Mutating a minibinder against a bacterial DNA repair methyltransferase

An arginine, flanked by a tyrosine and a tryptophan, sits in a loop of the target, bacterial methylated-DNA--[protein]-cysteine S-methyltransferase. Other arginines lie across the same site, and a 69-residue minibinder meets them with two helices. All structures and binding effects here are model predictions, so experiments might show something different.

Target sequence: MNTQIHFGFFKSSLGLVAVAASARGVCSITLGDSAAALARDLGQRFREARLTRDDAKLRRELDAVAAFIDDPARGLDLPLDLVGTDFQRRVWRALREIPAGETLSYAEVARRIDAPKSFRAVAQACGANRIALAIPCHRVVRGDGGISGYRWGVDRKRVLLEREARS

Starting binder sequence: SPEELTPKEEAVADVLERIQDDISEKLYKIARKIVASGEIPGGLIWDTVDRIQEILIEVLDELFDELTN

The predicted pose of the binder on its target:
């Protein structure tokens, strides 16, 4: 066990939120309805790390995420510890450039990363995102403007997009 | 240089995008239910979903090529 990861929870209008961070930055933000289920998910995801619940150590991160959920215009600029393929990280970095209140299609994201025919792989990378909100995959929609799927539920994606459009 | 899709490629891409979206949302719903039950480790479920999505992309890419070439 070489890596230390601290995690904490808070309740939000989108349900229970789990935030986890390593020394390098936030490595997971997930949404759900059960603390036990969210903690088990973290354990499986980071099975070679030492996981410690410590809400106090993560107070800044928890407060920033909570404030973002209530008012996305504030933004969410947390240091992130991204783990994924080179392609996935390119997609996730491009998503972070999408401002609140704006959306892109999967094809538009693909063009931004100089892989214009890879829009299906872009959709997969969005679904593989483990850091909700801070990597705003909820801002990526179909080419026809329809709200596509979301790892944490289409209803949560719709609420987020509606709040961001009012900012 | 044709970095953009042709009209035929766009039509095929639209159909496959809808299929990909439909399958993905069904997978996410199933995964969320299983994770909420607490009977199976959530990380295992989400890793499985990711692997299924990788296979789906391989299939859809092959289908795109066959329908547009």
């Amino acid at each position: 066990m070489n890596t230390q990861i601290h995690f904490g929870f808070f309740k939000s209008s989108l349900g229970l939120v789990a935030v986890a961070a390593s020394a390098r930055g936030v490595c997971s933000i997930t949404l759900g309805d059960s603390a036990a289920a969210l903690a088990r998910d973290l354990g499986q995801r980071f099975r070679e790390a030492r996981l410690t619940r410590d809400d106090a150590k993560l107070r800044r991160e928890l407060d920033a995420v909570a404030a973002f959920i209530d008012d996305p215009a504030r933004g969410l600029d947390l240091p992130l510890d991204l783990v994924g393929t080179d392609f996935q990280r390119r997609v996730w970095r491009a998503l972070r450039e999408i401002p609140a209140g704006e959306t892109l299609s999967y094809a538009e994201v693909a063009r931004r990363i100089d892989a214009p025919k890879s829009f299906r792989a872009v959709a997969q990378a969005c679904g593989a995102n483990r850091i909700a909100l801070a990597i705003p995959c909820h801002r990526v929609v179909r080419g026809d403007g329809g709200i596509s799927g979301y790892r944490w539920g289409v209803d949560r994606k719709r609420v987020l997009l509606e709040r961001e459009a009012r900012s | 240089s044709p970095e953009e899709l042709t009209p035929k490629e766009e039509a095929v891409a639209d159909v496959l995008e809808r299929i990909q979206d439909d399958i993905s949302e069904k997978l996410y719903k199933i995964a969320r239910k299983i994770v909420a039950s607490g009977e199976i480790p959530g990380g295992l479920i989400w890793d499985t979903v990711d692997r299924i999505q990788e296979i789906l992309i391989e299939v859809l890419d092959e289908l795109f090529d066959e329908l547009t070439n």

Each mutant is made from the working design, meaning the best one so far, and is compared with it.

1. Is binding lost on changing the binder's arginine 32 to tyrosine? Prediction: yes, binding declines. From the first helix, Arg32 hydrogen bonds to the backbone of the target's Tyr150 and Arg151 and lies against Trp152. The mutant cannot be placed reliably on the target, so its contacts are unknown. Tyrosine probably cannot replace a long, flexible side chain that offers several hydrogen bond donors to backbone carbonyls. Arg32 stays.

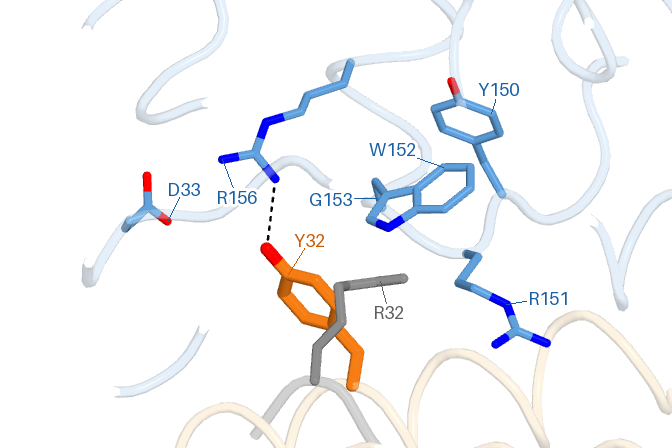
Arginine 32 to tyrosine near the target's Tyr150, Arg151 and Trp152, with the old side chain in gray, the new one in orange and target residues in blue. Dashes in these pictures mark polar contacts in a single prediction; the description keeps to bonds found in a majority of the models.

2. Is the proline 2 to glutamate mutant better, worse or the same as the working design for binding? Prediction: about the same. Pro2, in the binder's opening loop, has no lasting contact with the target, whereas Glu2 rests against the target's Ala115 and Pro116. A contact made by a potentially mobile chain end may be worth little, and the mutation is not kept.

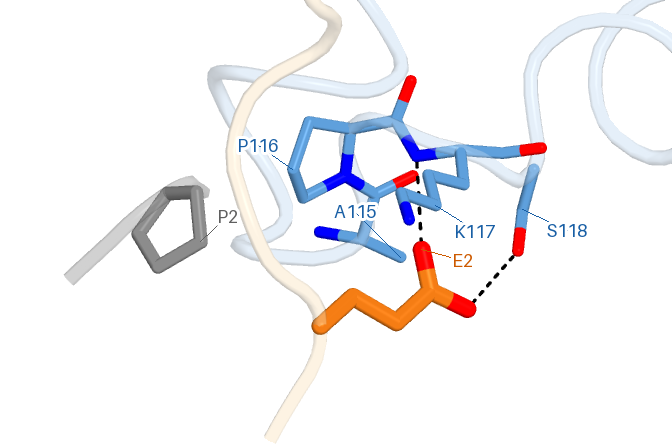
Proline 2 to glutamate near the target's Ala115 and Pro116, with the old binder overlaid on the new pose.

3. Does changing alanine 36 to glutamate make the binder hold the target more tightly or more loosely? Prediction: neither; it binds about as well. Ala36, late in the first helix, makes no consistent target contact. Glutamate brings a negative charge close to the target's Asp33. Like charges repel, but at the rim of the interface the side chain may have room to turn toward water. Alanine remains.

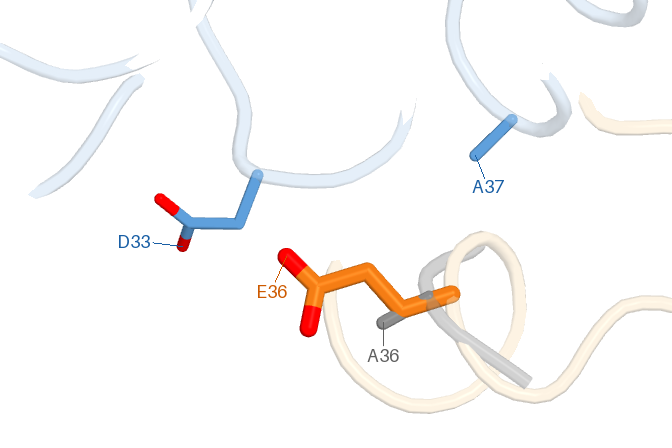
Alanine 36 to glutamate, with the target's Asp33 and Ala37.

4. After changing glutamate 3 to aspartate, how well does the binder bind? Prediction: probably about as well as before. Glu3, in the opening loop, only grazes the target's Pro116, and the shorter aspartate settles against it with the same charge. As at position 2, a little more contact at this end seems to count for little. The working design is unchanged.

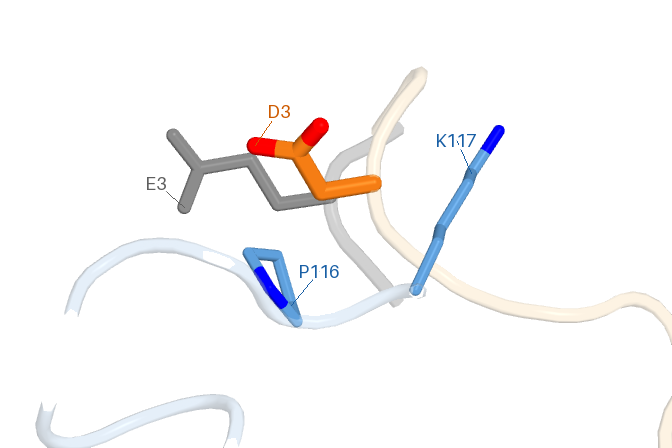
Glutamate 3 to aspartate, with the target's Pro116 and Lys117.

5. True or false: changing tyrosine 28 to leucine alters binding very little. Prediction: false; binding deteriorates. Tyr28 extends from the first helix and lies along the target's Gly149, Tyr150 and Arg151. With leucine, the model finds no dependable arrangement of the complex. A flat ring can cover the backbone that a glycine leaves exposed, and a branched aliphatic side chain probably fits that surface less well. Tyrosine is retained.

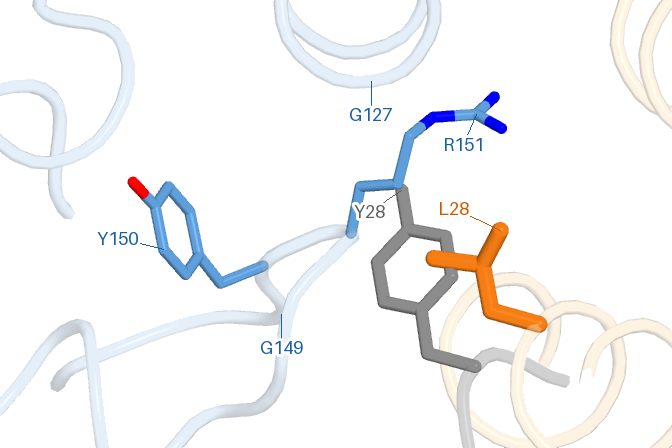
Tyrosine 28 to leucine, with the target's Gly127, Gly149, Tyr150 and Arg151.

6. Does changing leucine 60 to phenylalanine cost anything in binding? Prediction: yes, binding is lost to a degree. Leu60, on the second helix, leans against the target's Arg120, which is also met by the binder's Gln20, Ile57, Asp61 and Phe64. The mutant's position on the target is uncertain. A larger, rigid ring may crowd this already enclosed arginine, though there are no reliable new contacts to confirm that. Leucine stays.

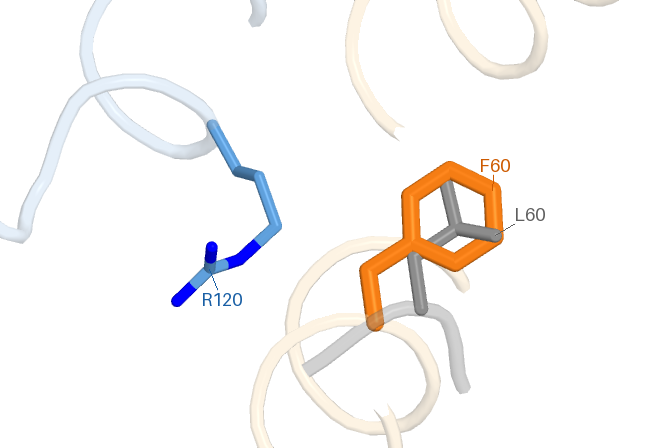
Leucine 60 to phenylalanine beside the target's Arg120.

7. Is binding lost on changing arginine 18 to aspartate? Prediction: no, it is preserved. Arg18, on the first helix, forms a salt bridge with the target's Asp144 but sits near the like charge of its Arg142. Aspartate pairs with Arg142 instead, while the binder's Asp21 stops packing against that arginine. The gains and losses of reversing the charge appear to cancel, and the mutation is not carried forward.

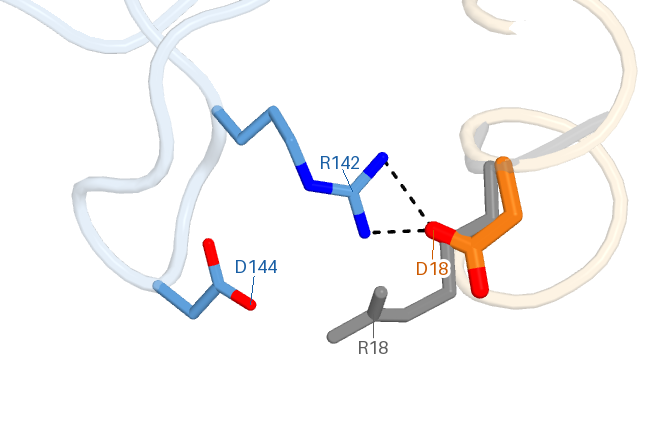
Arginine 18 to aspartate, with the target's Arg142 and Asp144.

8. Is the tryptophan 46 to phenylalanine mutant better, worse or the same for binding? Prediction: worse. Trp46, early in the second helix, rests on the target's Arg151. The phenylalanine mutant yields no trustworthy model of the complex. Tryptophan's broad, electron-rich ring system is generally a good partner for arginine, and the smaller ring may be a poor substitute. Trp46 is kept.

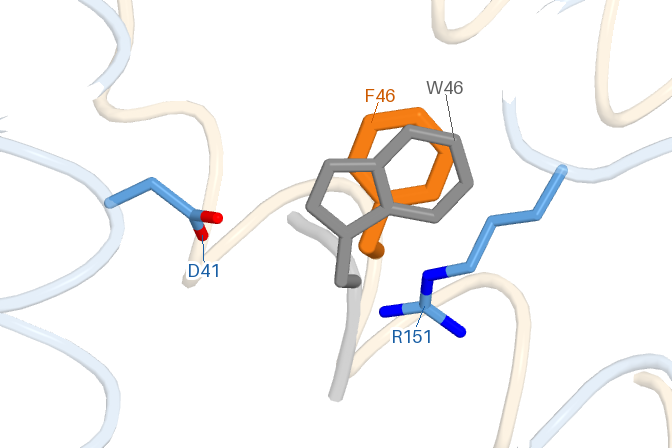
Tryptophan 46 to phenylalanine, with the target's Asp41 and Arg151.

9. Does changing isoleucine 34 to leucine make the binder hold the target more tightly or more loosely? Prediction: more tightly than the working design. Neither residue at this first-helix position makes a sustained contact with the target, so the contacts do not explain the gain. Leucine generally favors a helix more than isoleucine does and might improve the binder's own packing. Leu34 enters the working design.

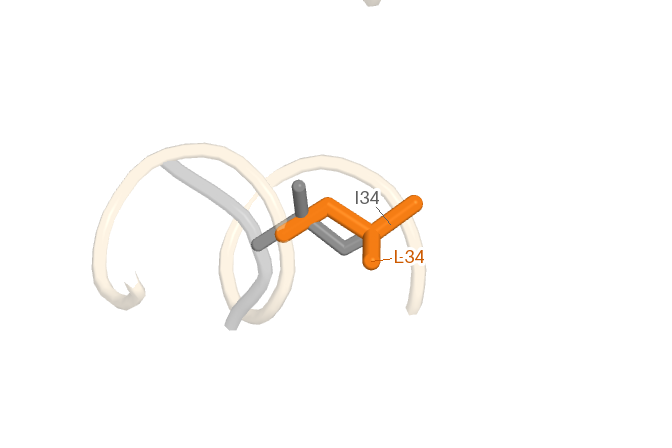
Isoleucine 34 to leucine, with no target residue near enough to be drawn.

10. After changing arginine 32 to leucine, how well does the binder bind? Prediction: probably less well than before. Leucine merely brushes the target's Arg151, Trp152 and Gly153. Gone are the arginine's hydrogen bonds to the backbone of Tyr150 and Arg151, along with its firm contact with Trp152. Taken with the tyrosine mutant, this suggests that the position needs arginine's reach and donor groups, which hydrophobic bulk does not replace. Arg32 remains.

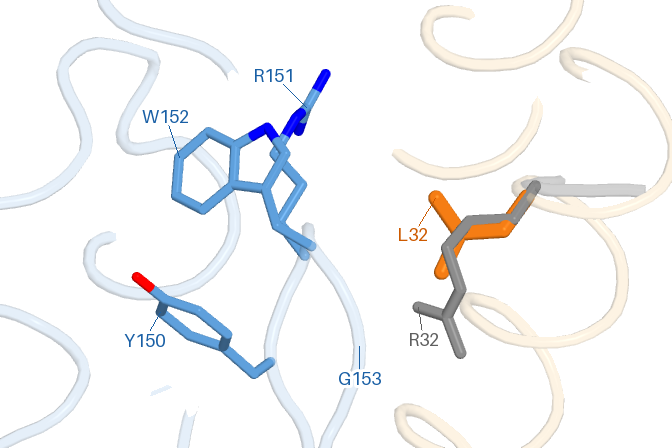
Arginine 32 to leucine, with the target's Tyr150, Arg151, Trp152 and Gly153.

11. True or false: changing tyrosine 28 to asparagine alters binding very little. Prediction: false; binding weakens. Where tyrosine covers the target's Gly149, Tyr150 and Arg151, the small polar asparagine makes only glancing contact with the last two. Both a hydrophobic and a polar replacement have now fallen short, which points to the size and shape of the ring. The mutation is dropped.

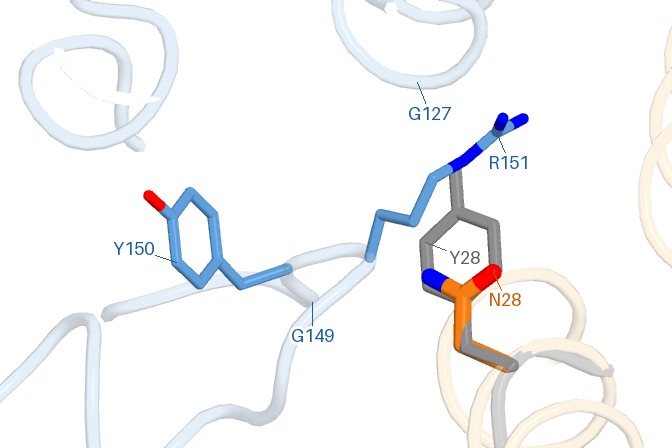
Tyrosine 28 to asparagine, with the target's Gly127, Gly149, Tyr150 and Arg151.

12. Does changing glycine 43 to leucine cost anything in binding? Prediction: yes, some binding is lost. Gly43, at the start of the second helix, lightly touches the target's Asp41 and Gln44. Leucine is just as loosely in touch with the target's Gln44 and Arg47, so the contacts explain little. The added bulk may be awkward among these polar residues, or the turn into the helix may need glycine's flexibility. Glycine stays.

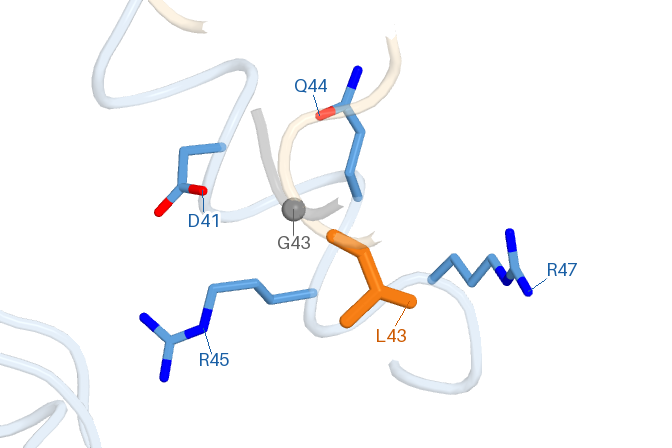
Glycine 43 to leucine, with the target's Asp41, Gln44, Arg45 and Arg47.

13. Is binding lost on changing tyrosine 28 to phenylalanine? Prediction: no, it is preserved. The ring still lies on the target's Tyr150 and Arg151, and it meets Gly127 in place of Gly149. Elsewhere, the backbone of the binder's Val35 gains a hydrogen bond to the target's Arg40, while the binder's Asp21 stops packing against the target's Arg142. Set beside leucine and asparagine, this suggests that the aromatic ring matters and the hydroxyl is dispensable. With no clear gain, the working design keeps tyrosine.

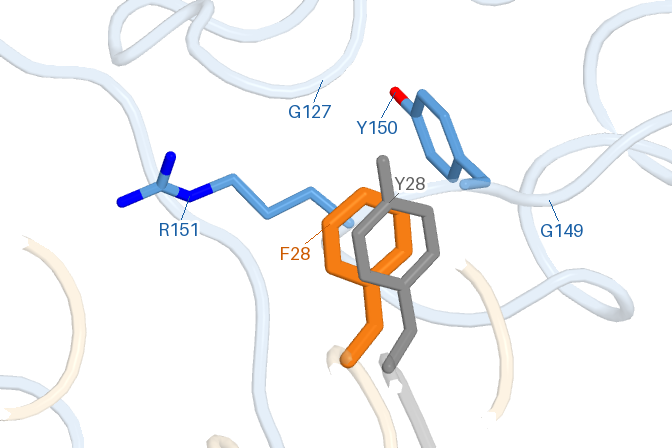
Tyrosine 28 to phenylalanine, with the target's Gly127, Gly149, Tyr150 and Arg151.

14. Is the glutamate 17 to alanine mutant better, worse or the same for binding? Prediction: worse. Glu17, midway along the first helix, sits against the target's Tyr106 and Arg142 and hydrogen bonds to the backbone of Gly143. The model cannot settle on a placement for the mutant. Alanine has neither the length for that packing nor a side-chain acceptor for the hydrogen bond, and either lack could account for the decline. Glu17 is retained.

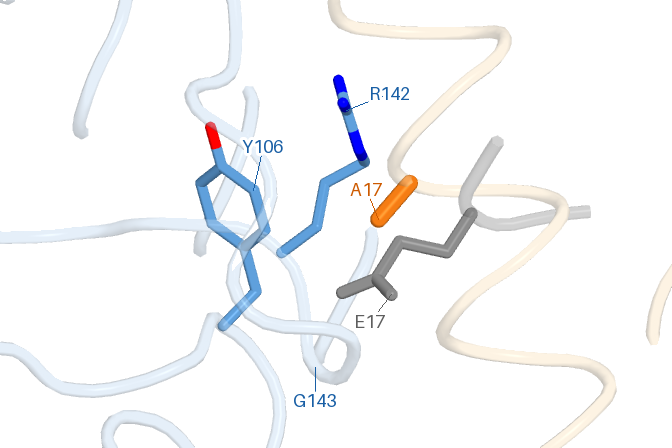
Glutamate 17 to alanine, with the target's Tyr106, Arg142 and Gly143.

15. Does changing glutamate 25 to glutamine make the binder hold the target more tightly or more loosely? Prediction: more tightly. In the working design, Glu25 of the first helix only skims the target's Gly149 and Val154, whereas glutamine packs against both. The backbone of the binder's Val35 also picks up a hydrogen bond to the target's Arg40. A neutral amide gives up its water more readily than a carboxylate, which may suit this uncharged patch. Gln25 joins Leu34 in the working design.

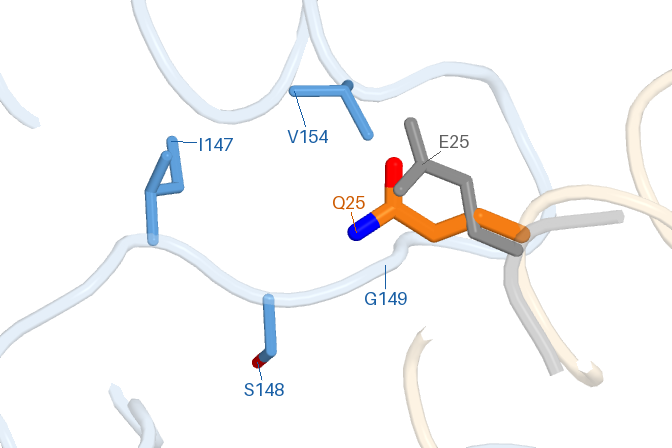
Glutamate 25 to glutamine, with the target's Ile147, Ser148, Gly149 and Val154.

16. After changing tryptophan 46 to phenylalanine, now alongside Leu34 and Gln25, how well does the binder bind? Prediction: probably far less well than before. Phenylalanine still rests on the target's Arg151, as tryptophan does, but the backbone hydrogen bond from the binder's Val35 to the target's Arg40 disappears. The same mutation has now done harm in two backgrounds, so simply touching Arg151 seems insufficient, and the larger indole probably matters. Tryptophan stays.

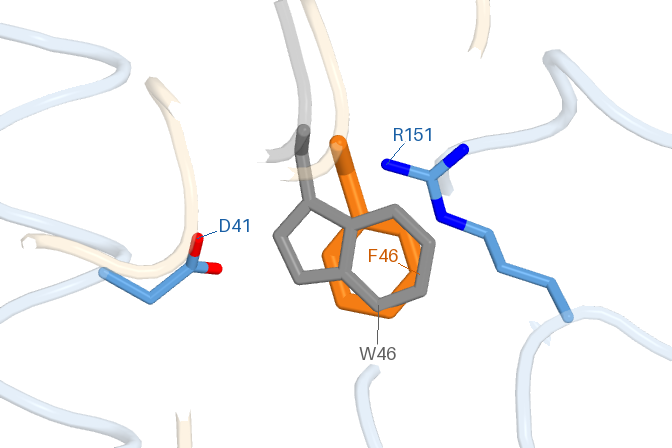
Tryptophan 46 to phenylalanine in the updated binder, with the target's Asp41 and Arg151.

17. True or false: changing isoleucine 57 to valine alters binding very little. Prediction: false; binding improves greatly. Ile57, on the second helix, packs against the target's Arg120 and Gln124. Valine keeps those contacts and adds Ala121. Being one carbon smaller, it may let the helices sit together more comfortably. However, isoleucine also reaches Ala121 in the starting design, so the contacts do not fully explain a gain this large. Val57 is carried forward.

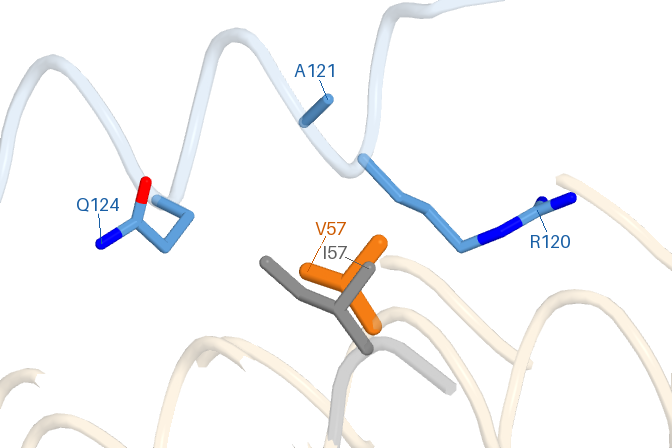
Isoleucine 57 to valine, with the target's Arg120, Ala121 and Gln124.

18. Does changing aspartate 50 to proline cost anything in binding? Prediction: yes, a great deal is lost. Asp50, within the second helix, forms a salt bridge with the target's Arg130 and lies against Ala128. Proline does neither and has only a faint contact with the target's Gln124. The binder's Arg32 also loses its hydrogen bond to the backbone of the target's Tyr150, and a new salt bridge between the binder's Asp47 and the target's Arg47 does not compensate. Proline removes the charge and probably distorts the helix, two effects this mutant cannot separate. Asp50 remains.

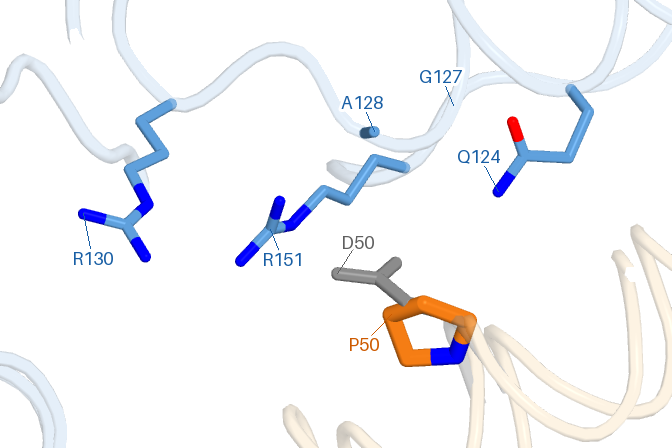
Aspartate 50 to proline, with the target's Gln124, Gly127, Ala128, Arg130 and Arg151.

19. Is binding lost on changing alanine 36 to glutamate in the present working design? Prediction: no, it is preserved. Alanine again has no regular partner on the target, and this time glutamate just grazes the target's Ser34 and Ala37. A similar result in two backgrounds suggests that this rim position contributes little with either residue. The mutation is not adopted.

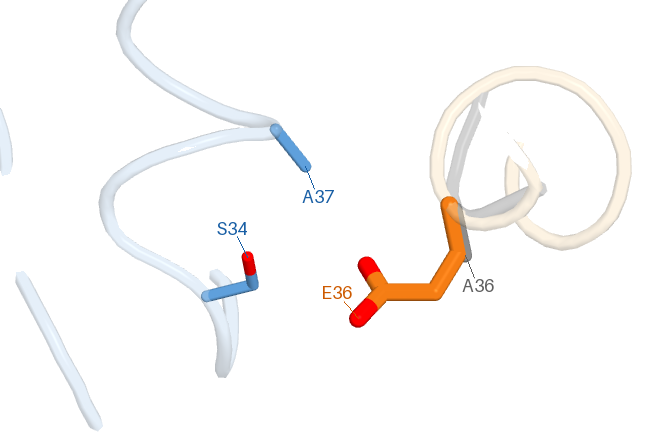
Alanine 36 to glutamate in the updated binder, with the target's Ser34 and Ala37.

The best design overall carries glutamate 25 to glutamine, isoleucine 34 to leucine and isoleucine 57 to valine. It is predicted to bind far better than the starting design, and its interface is modelled with confidence.

Final binder sequence: SPEELTPKEEAVADVLERIQDDISQKLYKIARKLVASGEIPGGLIWDTVDRIQEILVEVLDELFDELTN

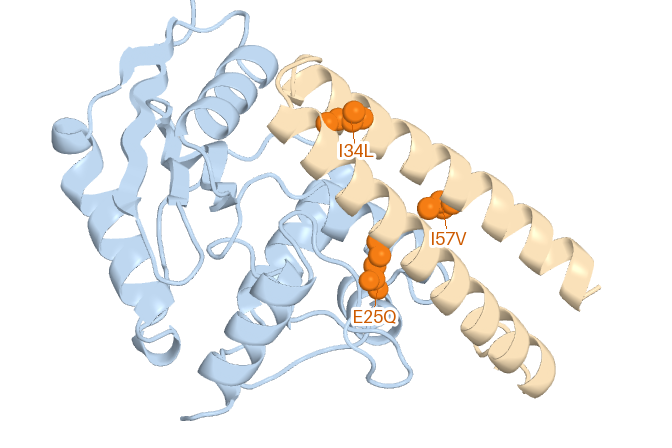
The whole final complex, with the target in pale blue, the binder in pale orange and the side chains that differ from the start as orange spheres.

What does this target want from a binder? Along its loop from Gly149 to Trp152, the predictions favor an aromatic ring at binder position 28, either tyrosine or phenylalanine, an arginine at 32 to hydrogen bond to the backbone, and a tryptophan at 46 against the target's Arg151. At position 25, neutral glutamine is preferred to glutamate. Around the target's Arg120, they favor modestly sized hydrophobic side chains, valine at binder position 57 and leucine at 60. Leucine at 34 also helps, apparently without touching the target.

The modelled interface also sets acidic residues against the target's arginines: the binder's Glu17 and Asp21 at Arg142, Asp47 and Asp50 at Arg130, and Asp61 at Arg120. Of these, only Glu17 and Asp50 are tested by mutation, and both are better kept. Binder positions 2, 3, 18 and 36 tolerate the acidic replacements tried, without clear benefit. The predictions argue against removing the ring at 28, shrinking the one at 46, putting tyrosine or leucine at 32, adding bulk at 43 or 60, trimming 17 to alanine, and placing proline in the helix at 50.